User: The target is the DUF2922 domain-containing protein from Selenomonas: MKTTLKMILTLENGKTTTLSLAEPREDLTNAEVTEALDEIISKKAISAGGSPAAAIKRIYVQDVDDKALA

The starting nanobody, numbered sequentially along its chain, is: EVQLVESGGGLVQPGGSLRLSCAASGRTLRHYHMAWYRQAPGKGRELVAGITYGGSTNYADSVKGRFTISRDNAKNTLYLQMNSLRPEDTAVYYCAASNYLLPPISRYTESSFVYWGQGTLVTVSS

Modelled complex:
């Protein structure tokens, strides 16, 4: 099973970009992630296509489990 | 907010060594990727070395084998050990921090660094 933290940000141009963190800590909280993303947004630390990230759209954990074909 | 202050620069002969320090205050560095940049007179700023919050390192080709980046989270300090110095290493060296949630492709892009120090001058001359 592979676990990934996914973070979707809205850009200033209205489009979105997605950040990923592989194998996040089990005890990672929404508040901790939100605080770090707020720093990225306030400092304009990430852009896509020349448009800086402006808002948090979605934060979720994705679990993927490979199943061998019987 | 994080304040970064570099020290350890100076005048050194070719082949010599220096150790740069970057002291941080305001927040712990443990949740930041850290880097050393340098800017030679009349040139743009370039990445010298980076270290992720998890300890993985990255070096510019021009300094591989000569420079070592390290961090001490207990002392809230970043280091750059510079050996076998050459005149082309002459530059102002800057300490910088980027957010740990930035993906690998972005974490060492100059615009991704949210905190910068004031710089320390290294001069390598006969």
């Amino acid at each position: 099973m592979k676990t990934t933290l996914k973070m979707i940000l809205t850009l200033e141009n209205g489009k979105t970009t997605t950040l990923s963190l592989a194998e996040p800590r089990e005890d990672l909280t929404n508040a901790e992630v939100t605080e770090a993303l707020d720093e990225i947004i306030s400092k304009k630390a990430i852009s896509a296509g020349g448009s800086p990230a402006a808002a948090i759209k979605r934060i979720y954990v994705q679990d993927v489990d490979d199943k061998a074909l019987a | 907010e994080v304040q970064l202050v570099e020290s350890g620069g100076g005048l050194v002969q070719p082949g010599g060594s220096l150790r740069l320090s970057c002291a941080a205050s305001g927040r712990t560095l443990r949740h930041y990727h850290m880097a050393w940049y340098r800017q030679a007179p009349g040139k743009g700023r370039e990445l010298v070395a980076g270290i992720t919050y998890g300890g993985s390192t990255n070096y510019a080709d021009s300094v591989k084998g000569r420079f070592t980046i390290s961090r001490d989270n207990a002392k809230n300090t970043l280091y750059l050990q510079m050996n076998s110095l050459r005149p082309e290493d002459t530059a102002v060296y800057y300490c910088a921090a980027s957010n740990y949630l930035l993906p690998p492709i972005s974490r060492y892009t100059e615009s991704s660094f949210v905190y910068w120090g004031q710089g320390t001058l290294v001069t390598v001359s006969s």

Expert: All structures and binding outcomes here come from computed models of the complex, not from measurements.

User: Round 1 is N99E, in the binder's CDR3. What happens?

Expert: N99 hydrogen-bonds to the backbone of target A36 and to E39, and rests against I40, all on a target helix. With glutamate, the modelled interaction gets weaker. The variant has no reliable pose, but a negative charge beside target E39 is a likely problem.

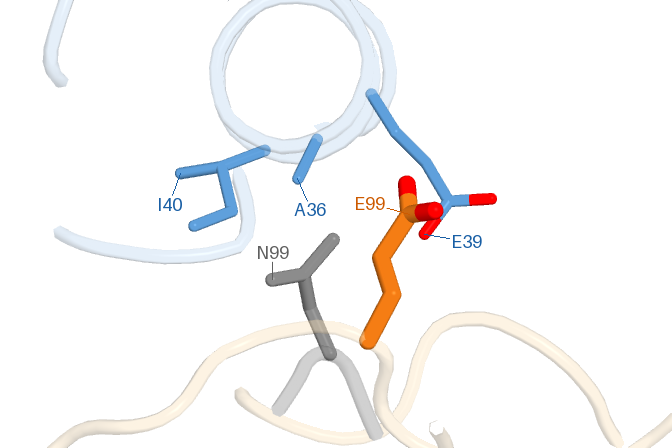
N99E overlaid on the earlier pose near target A36, E39 and I40, with the old side chain gray, the new one orange and target residues blue. In every panel, a dashed line is a polar contact in that particular model; the text goes by what most predictions agree on, which may be fewer bonds.

User: What about P103A, further along CDR3?

Expert: P103 lies against target L19 and I46. The alanine variant is a poorer predicted binder. Its placement is uncertain; it may lose both nonpolar contact and the loop stiffness that proline provides.

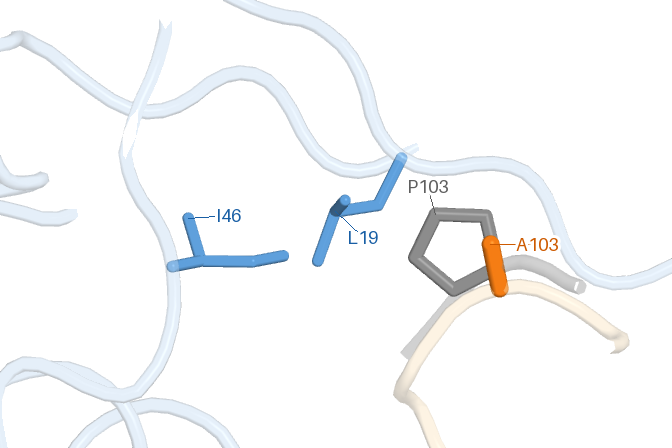
P103A with target L19 and I46.

User: Round 3 combines N99H and Y100R.

Expert: N99 bonds to the target helix, and its CDR3 neighbor Y100 touches target A36. This pair is expected to make a weaker binder. No dependable contacts emerge, and either disrupted hydrogen bonds or a charge in place of the aromatic ring could be responsible.

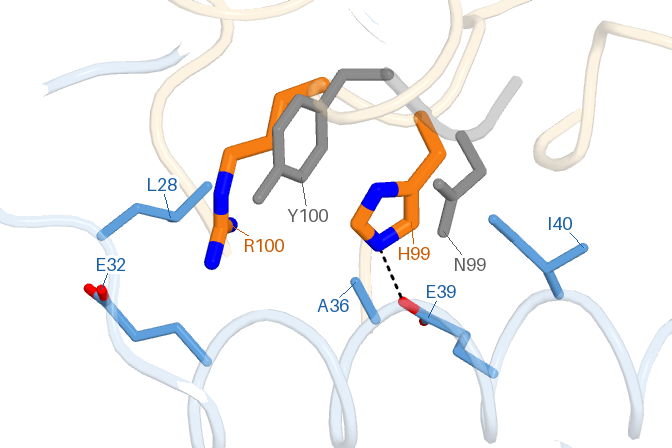
N99H and Y100R among target L28, E32, A36, E39 and I40.

User: How does Y32R fare, in CDR1?

Expert: Y32 leans on target E39 and hydrogen-bonds to it. The modelled interaction weakens, leaving the pose in doubt. Arginine could in principle pair with glutamate, so the tyrosine's shape may matter more here than an opposite charge.

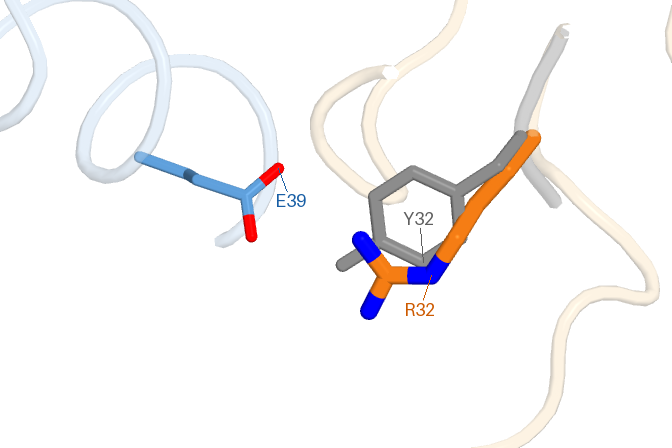
Y32R laid onto the earlier pose beside target E39.

User: And P103M in round 5?

Expert: This again replaces the proline touching target L19 and I46, and the result is a poorer predicted binder with no settled position. Since both a small and a long nonpolar replacement fall short, proline's constraint on the backbone is probably important.

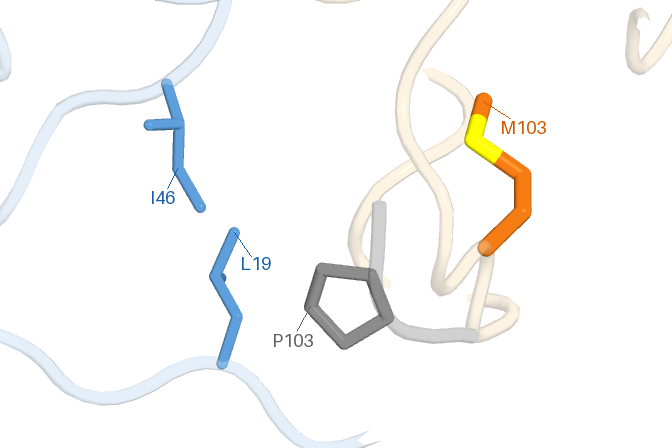
P103M superimposed on the earlier pose, with target L19 and I46.

User: What does L102I do in CDR3?

Expert: L102 sits against target I40 and I46. With isoleucine, the modelled interaction gets stronger, and this becomes the running best. I102 keeps those contacts and adds target A45, although binder S112 loses its hydrogen bond to the A45 backbone. Branching closer to the main chain may fit this nonpolar patch better.

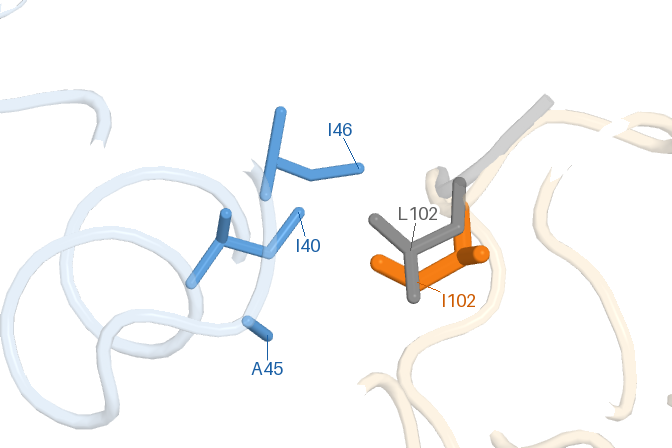
L102I with target I40, A45 and I46.

User: Round 7 adds H31I, in CDR1.

Expert: H31 only grazes target R25 and E32. Predicted binding stays about the same, so the substitution is not kept. I31 finds no consistent partner, and a new salt bridge between binder R27 and target E35 brings no evident benefit.

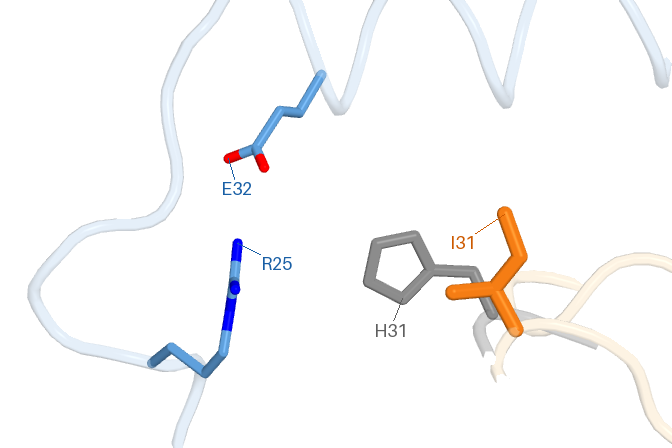
H31I near target R25 and E32.

User: What about Y100F with R107G, both in CDR3?

Expert: Y100 touches target A36, while R107 has no lasting target contact. The modelled interaction is essentially unchanged, and the running best still carries only L102I. F100 reaches target L21 and L28 as well as A36, and G107 stays unengaged. Binder R30, H31 and Y53 gain contacts with target D27, E32 and L21, respectively. However, I102 leaves target A45, and P103 leaves target L19 and I46, so gains and losses may cancel.

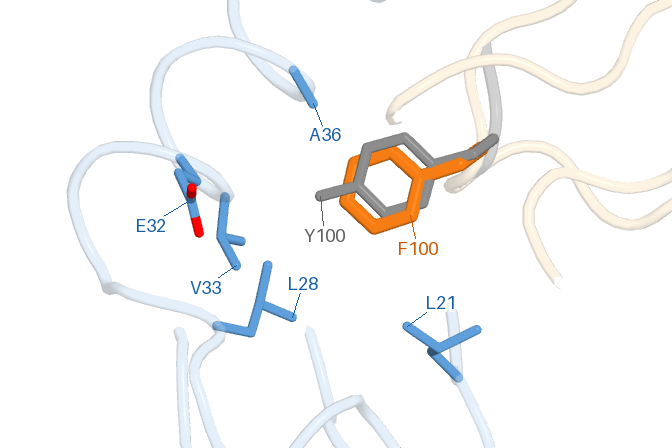
Y100F among target L21, L28, E32, V33 and A36.

User: Round 9 is I102G.

Expert: I102 covers target I40, A45 and I46. The glycine variant is expected to be a much weaker binder and cannot be placed reliably. Removing the side chain probably leaves that patch uncovered and loosens CDR3.

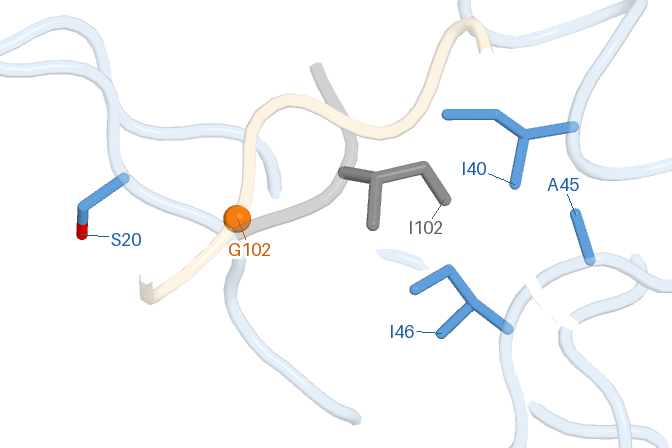
I102G overlaid on the earlier pose, with target S20, I40, A45 and I46.

User: And L101W, next door in CDR3?

Expert: L101 nestles against M7 on a target strand and A36 and L37 on the helix. Tryptophan makes the modelled interaction far weaker. There is no trustworthy pose, but the double ring is plausibly too large for the space between strand and helix.

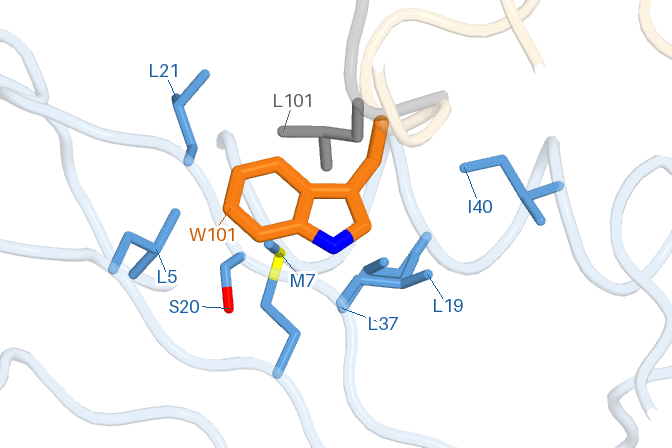
L101W laid onto the earlier pose among target L5, M7, L19, S20, L21, L37 and I40.

User: What happens with N99L and I102L together?

Expert: N99 hydrogen-bonds to target A36 and E39, and I102 contacts target I40, A45 and I46. The combination is a much poorer predicted binder, with unresolved contacts. I102L undoes the earlier gain, and a leucine side chain at 99 cannot form hydrogen bonds, so both may contribute.

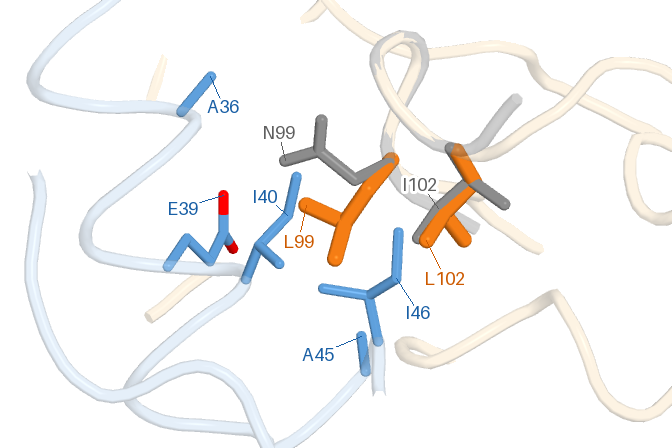
N99L and I102L with target A36, E39, I40, A45 and I46.

User: Round 12 tries L101F.

Expert: Phenylalanine replaces the leucine against target M7, A36 and L37, and a weaker binder is expected. The model leaves its position uncertain. Taken with tryptophan, this suggests that the site suits a branched aliphatic side chain better than a broad, rigid ring.

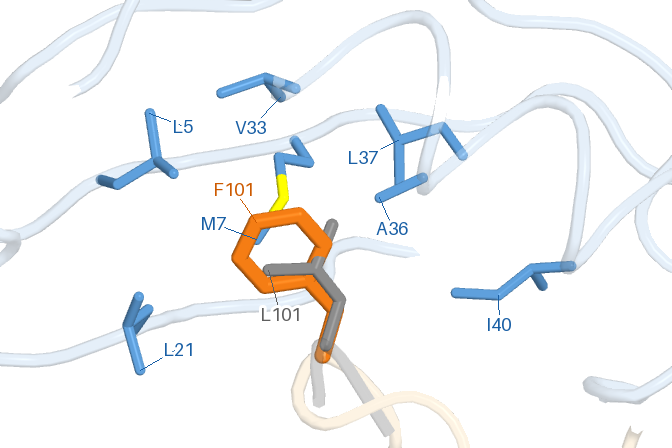
L101F among target L5, M7, L21, V33, A36, L37 and I40.

User: How about P103W plus V114Y?

Expert: P103 meets target L19 and I46, while V114, late in CDR3, rests on target K43. The modelled interaction gets much weaker, and no clear arrangement emerges. That fits the other proline replacements, though the added bulk at 114 could also hurt.

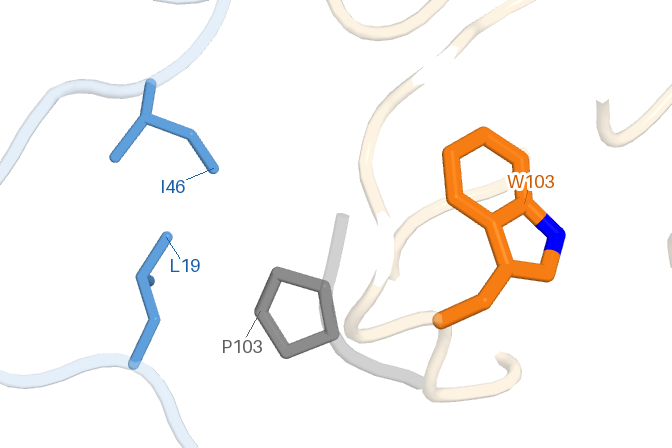
P103W superimposed on the earlier pose beside target L19 and I46.

User: Round 14 pairs R27K with S112Y.

Expert: R27 in CDR1 forms a salt bridge with target E39, and S112 in CDR3 just brushes target A45. This is a far poorer predicted binder, without a dependable pose. Lysine may miss arginine's geometry despite keeping the charge, or tyrosine may crowd the target loop; the effects cannot be separated.

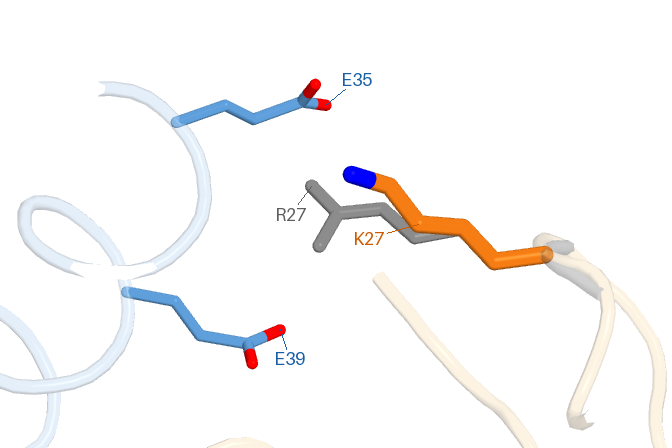
R27K overlaid on the earlier pose, with target E35 and E39.

User: What does H31I do together with Y100F?

Expert: In the running best, H31 skims target R25 and E32, and Y100 touches target A36. With both replaced, the modelled interaction gets much stronger, so they join L102I in the running best.

I31 now lies along target E32, E35 and A36, while F100 contacts target L21, L28 and A36. Binder R27 settles against target E35, and binder R30 gains a backbone hydrogen bond to target R25 and a salt bridge with D27. Meanwhile, I102 gives up target A45 and I46, and P103 gives up target L19.

H31I makes little difference alone, as does Y100F alongside R107G, so the two appear to cooperate. Losing the hydroxyl may let the ring settle among the target's leucines, bringing CDR1 close enough for isoleucine to meet the helix.

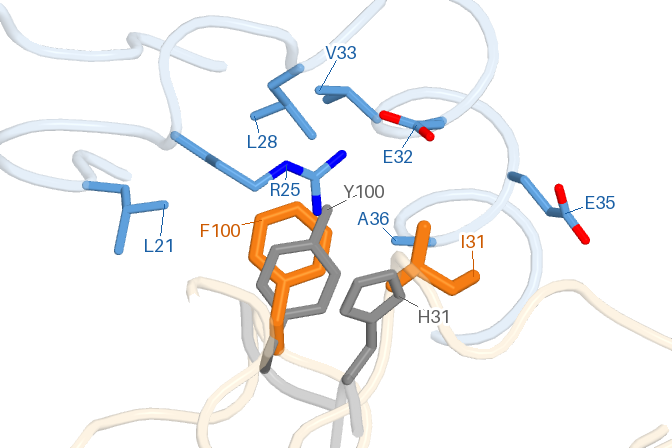
Y100F and H31I with target L21, R25, L28, E32, V33, E35 and A36.

User: Round 16 is Y32W with N99D.

Expert: Both original residues hydrogen-bond to target E39, and N99 also engages target A36 and I40. The variant is expected to be a far weaker binder. Its contacts are unclear, but aspartate could repel target E39, and tryptophan lacks tyrosine's hydroxyl. Either could explain the loss.

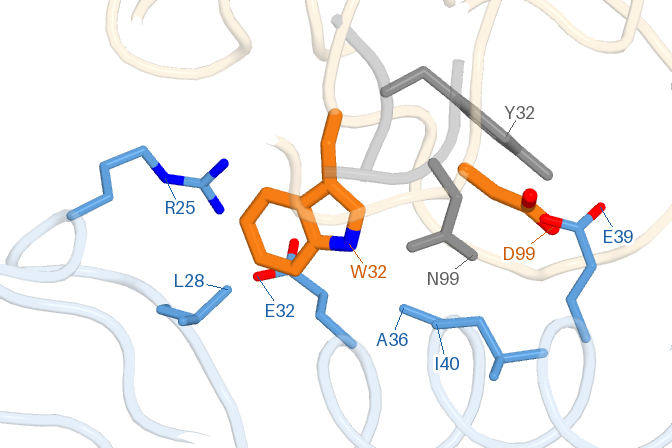
N99D and Y32W laid onto the earlier pose near target R25, L28, E32, A36, E39 and I40.

User: And R30Y with F100W?

Expert: R30 in CDR1 forms salt bridges with target D27 and E32, and its backbone bonds to target R25, despite their like charges. F100 contacts target L21, L28 and A36. Replacing both gives a much poorer predicted binder.

W100 keeps the same partners, but Y30 has no stable contact. Binder I31 loses target E32 and E35, and R27 no longer lies against E35, while I102 and P103 regain their earlier contacts. The lost salt bridges are a plausible cause, although the larger ring might also push CDR1 away.

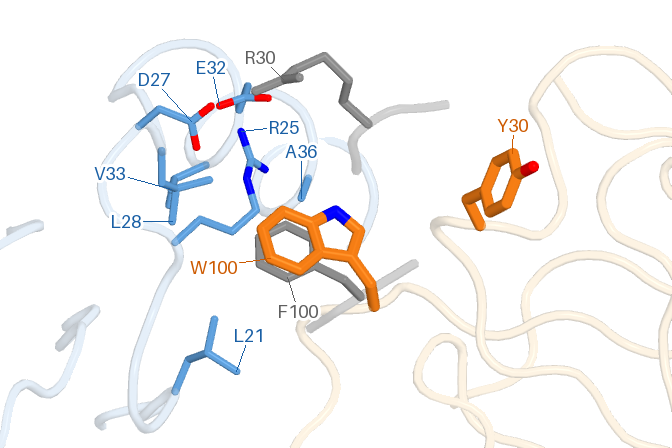
F100W and R30Y with target L21, R25, D27, L28, E32, V33 and A36.

User: Round 18 combines Y53W and L101Y.

Expert: Y53 in CDR2 rests on target L21, R25 and L28 and hydrogen-bonds with R25. L101 touches target M7, A36, L37 and I40. The modelled interaction weakens sharply, and the pose is unreliable. Another aromatic residue at 101 probably fits badly, but Y53W may share the blame.

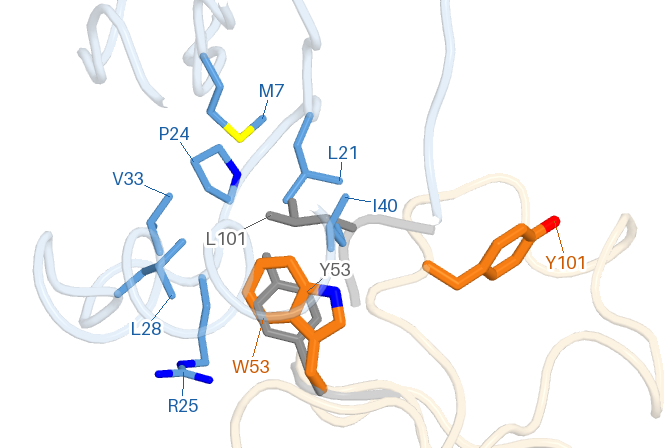
L101Y and Y53W overlaid on the earlier pose among target M7, L21, P24, R25, L28, V33 and I40.

User: What about T28S with I31H, both in CDR1?

Expert: T28 hardly reaches target E35, whereas I31 lies against target E32, E35 and A36. A much weaker binder is expected, so the running best stands. S28 has no steady partner, and H31 only skirts target R25 and E32. Binder R30 and Y53 lose their backbone hydrogen bonds to target R25, although I102, P103 and V114 recover some contacts. Losing isoleucine is the likelier cause, consistent with its apparent cooperation with F100, but T28S is not tested alone.

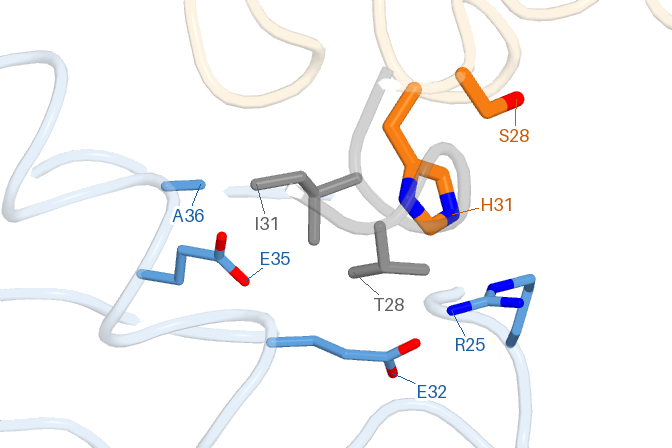
I31H and T28S with target R25, E32, E35 and A36.

User: Which design is best overall?

Expert: The round 15 design, carrying H31I, Y100F and L102I, is a far better predicted binder than the start and has a confidently modelled interface: EVQLVESGGGLVQPGGSLRLSCAASGRTLRIYHMAWYRQAPGKGRELVAGITYGGSTNYADSVKGRFTISRDNAKNTLYLQMNSLRPEDTAVYYCAASNFLIPPISRYTESSFVYWGQGTLVTVSS

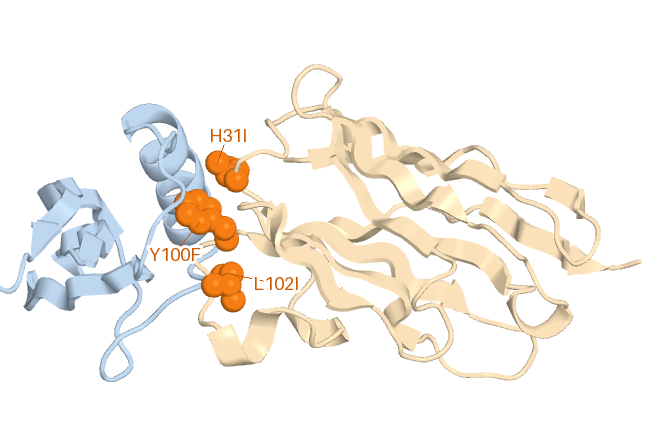
The final complex, with the target pale blue, the binder pale orange and the side chains from H31I, Y100F and L102I as orange spheres.

User: What does this target want from a binder?

Expert: The predictions favor closely fitted nonpolar side chains along the target helix and beside it. That means isoleucine at binder 31 together with phenylalanine at 100 around target A36, leucine at 101 against target M7 and L37, and isoleucine at 102 on target I40. Proline is preferred at 103, perhaps for loop shape.

Around that core, they favor keeping the polar partners. Binder R27, Y32, N99 and Y115 converge on target E39, R30 pairs with target D27 and E32, Y53 bonds with target R25, and framework E1 pairs with target K43. Several of these change only in pairs or not at all, so their individual importance is less certain.

The predictions argue against an acidic residue at binder 99, aromatic rings at 101, glycine at 102, arginine at 32 and replacing P103. They also suggest that substitutions with little apparent effect can be worth combining when they face the same patch of the target.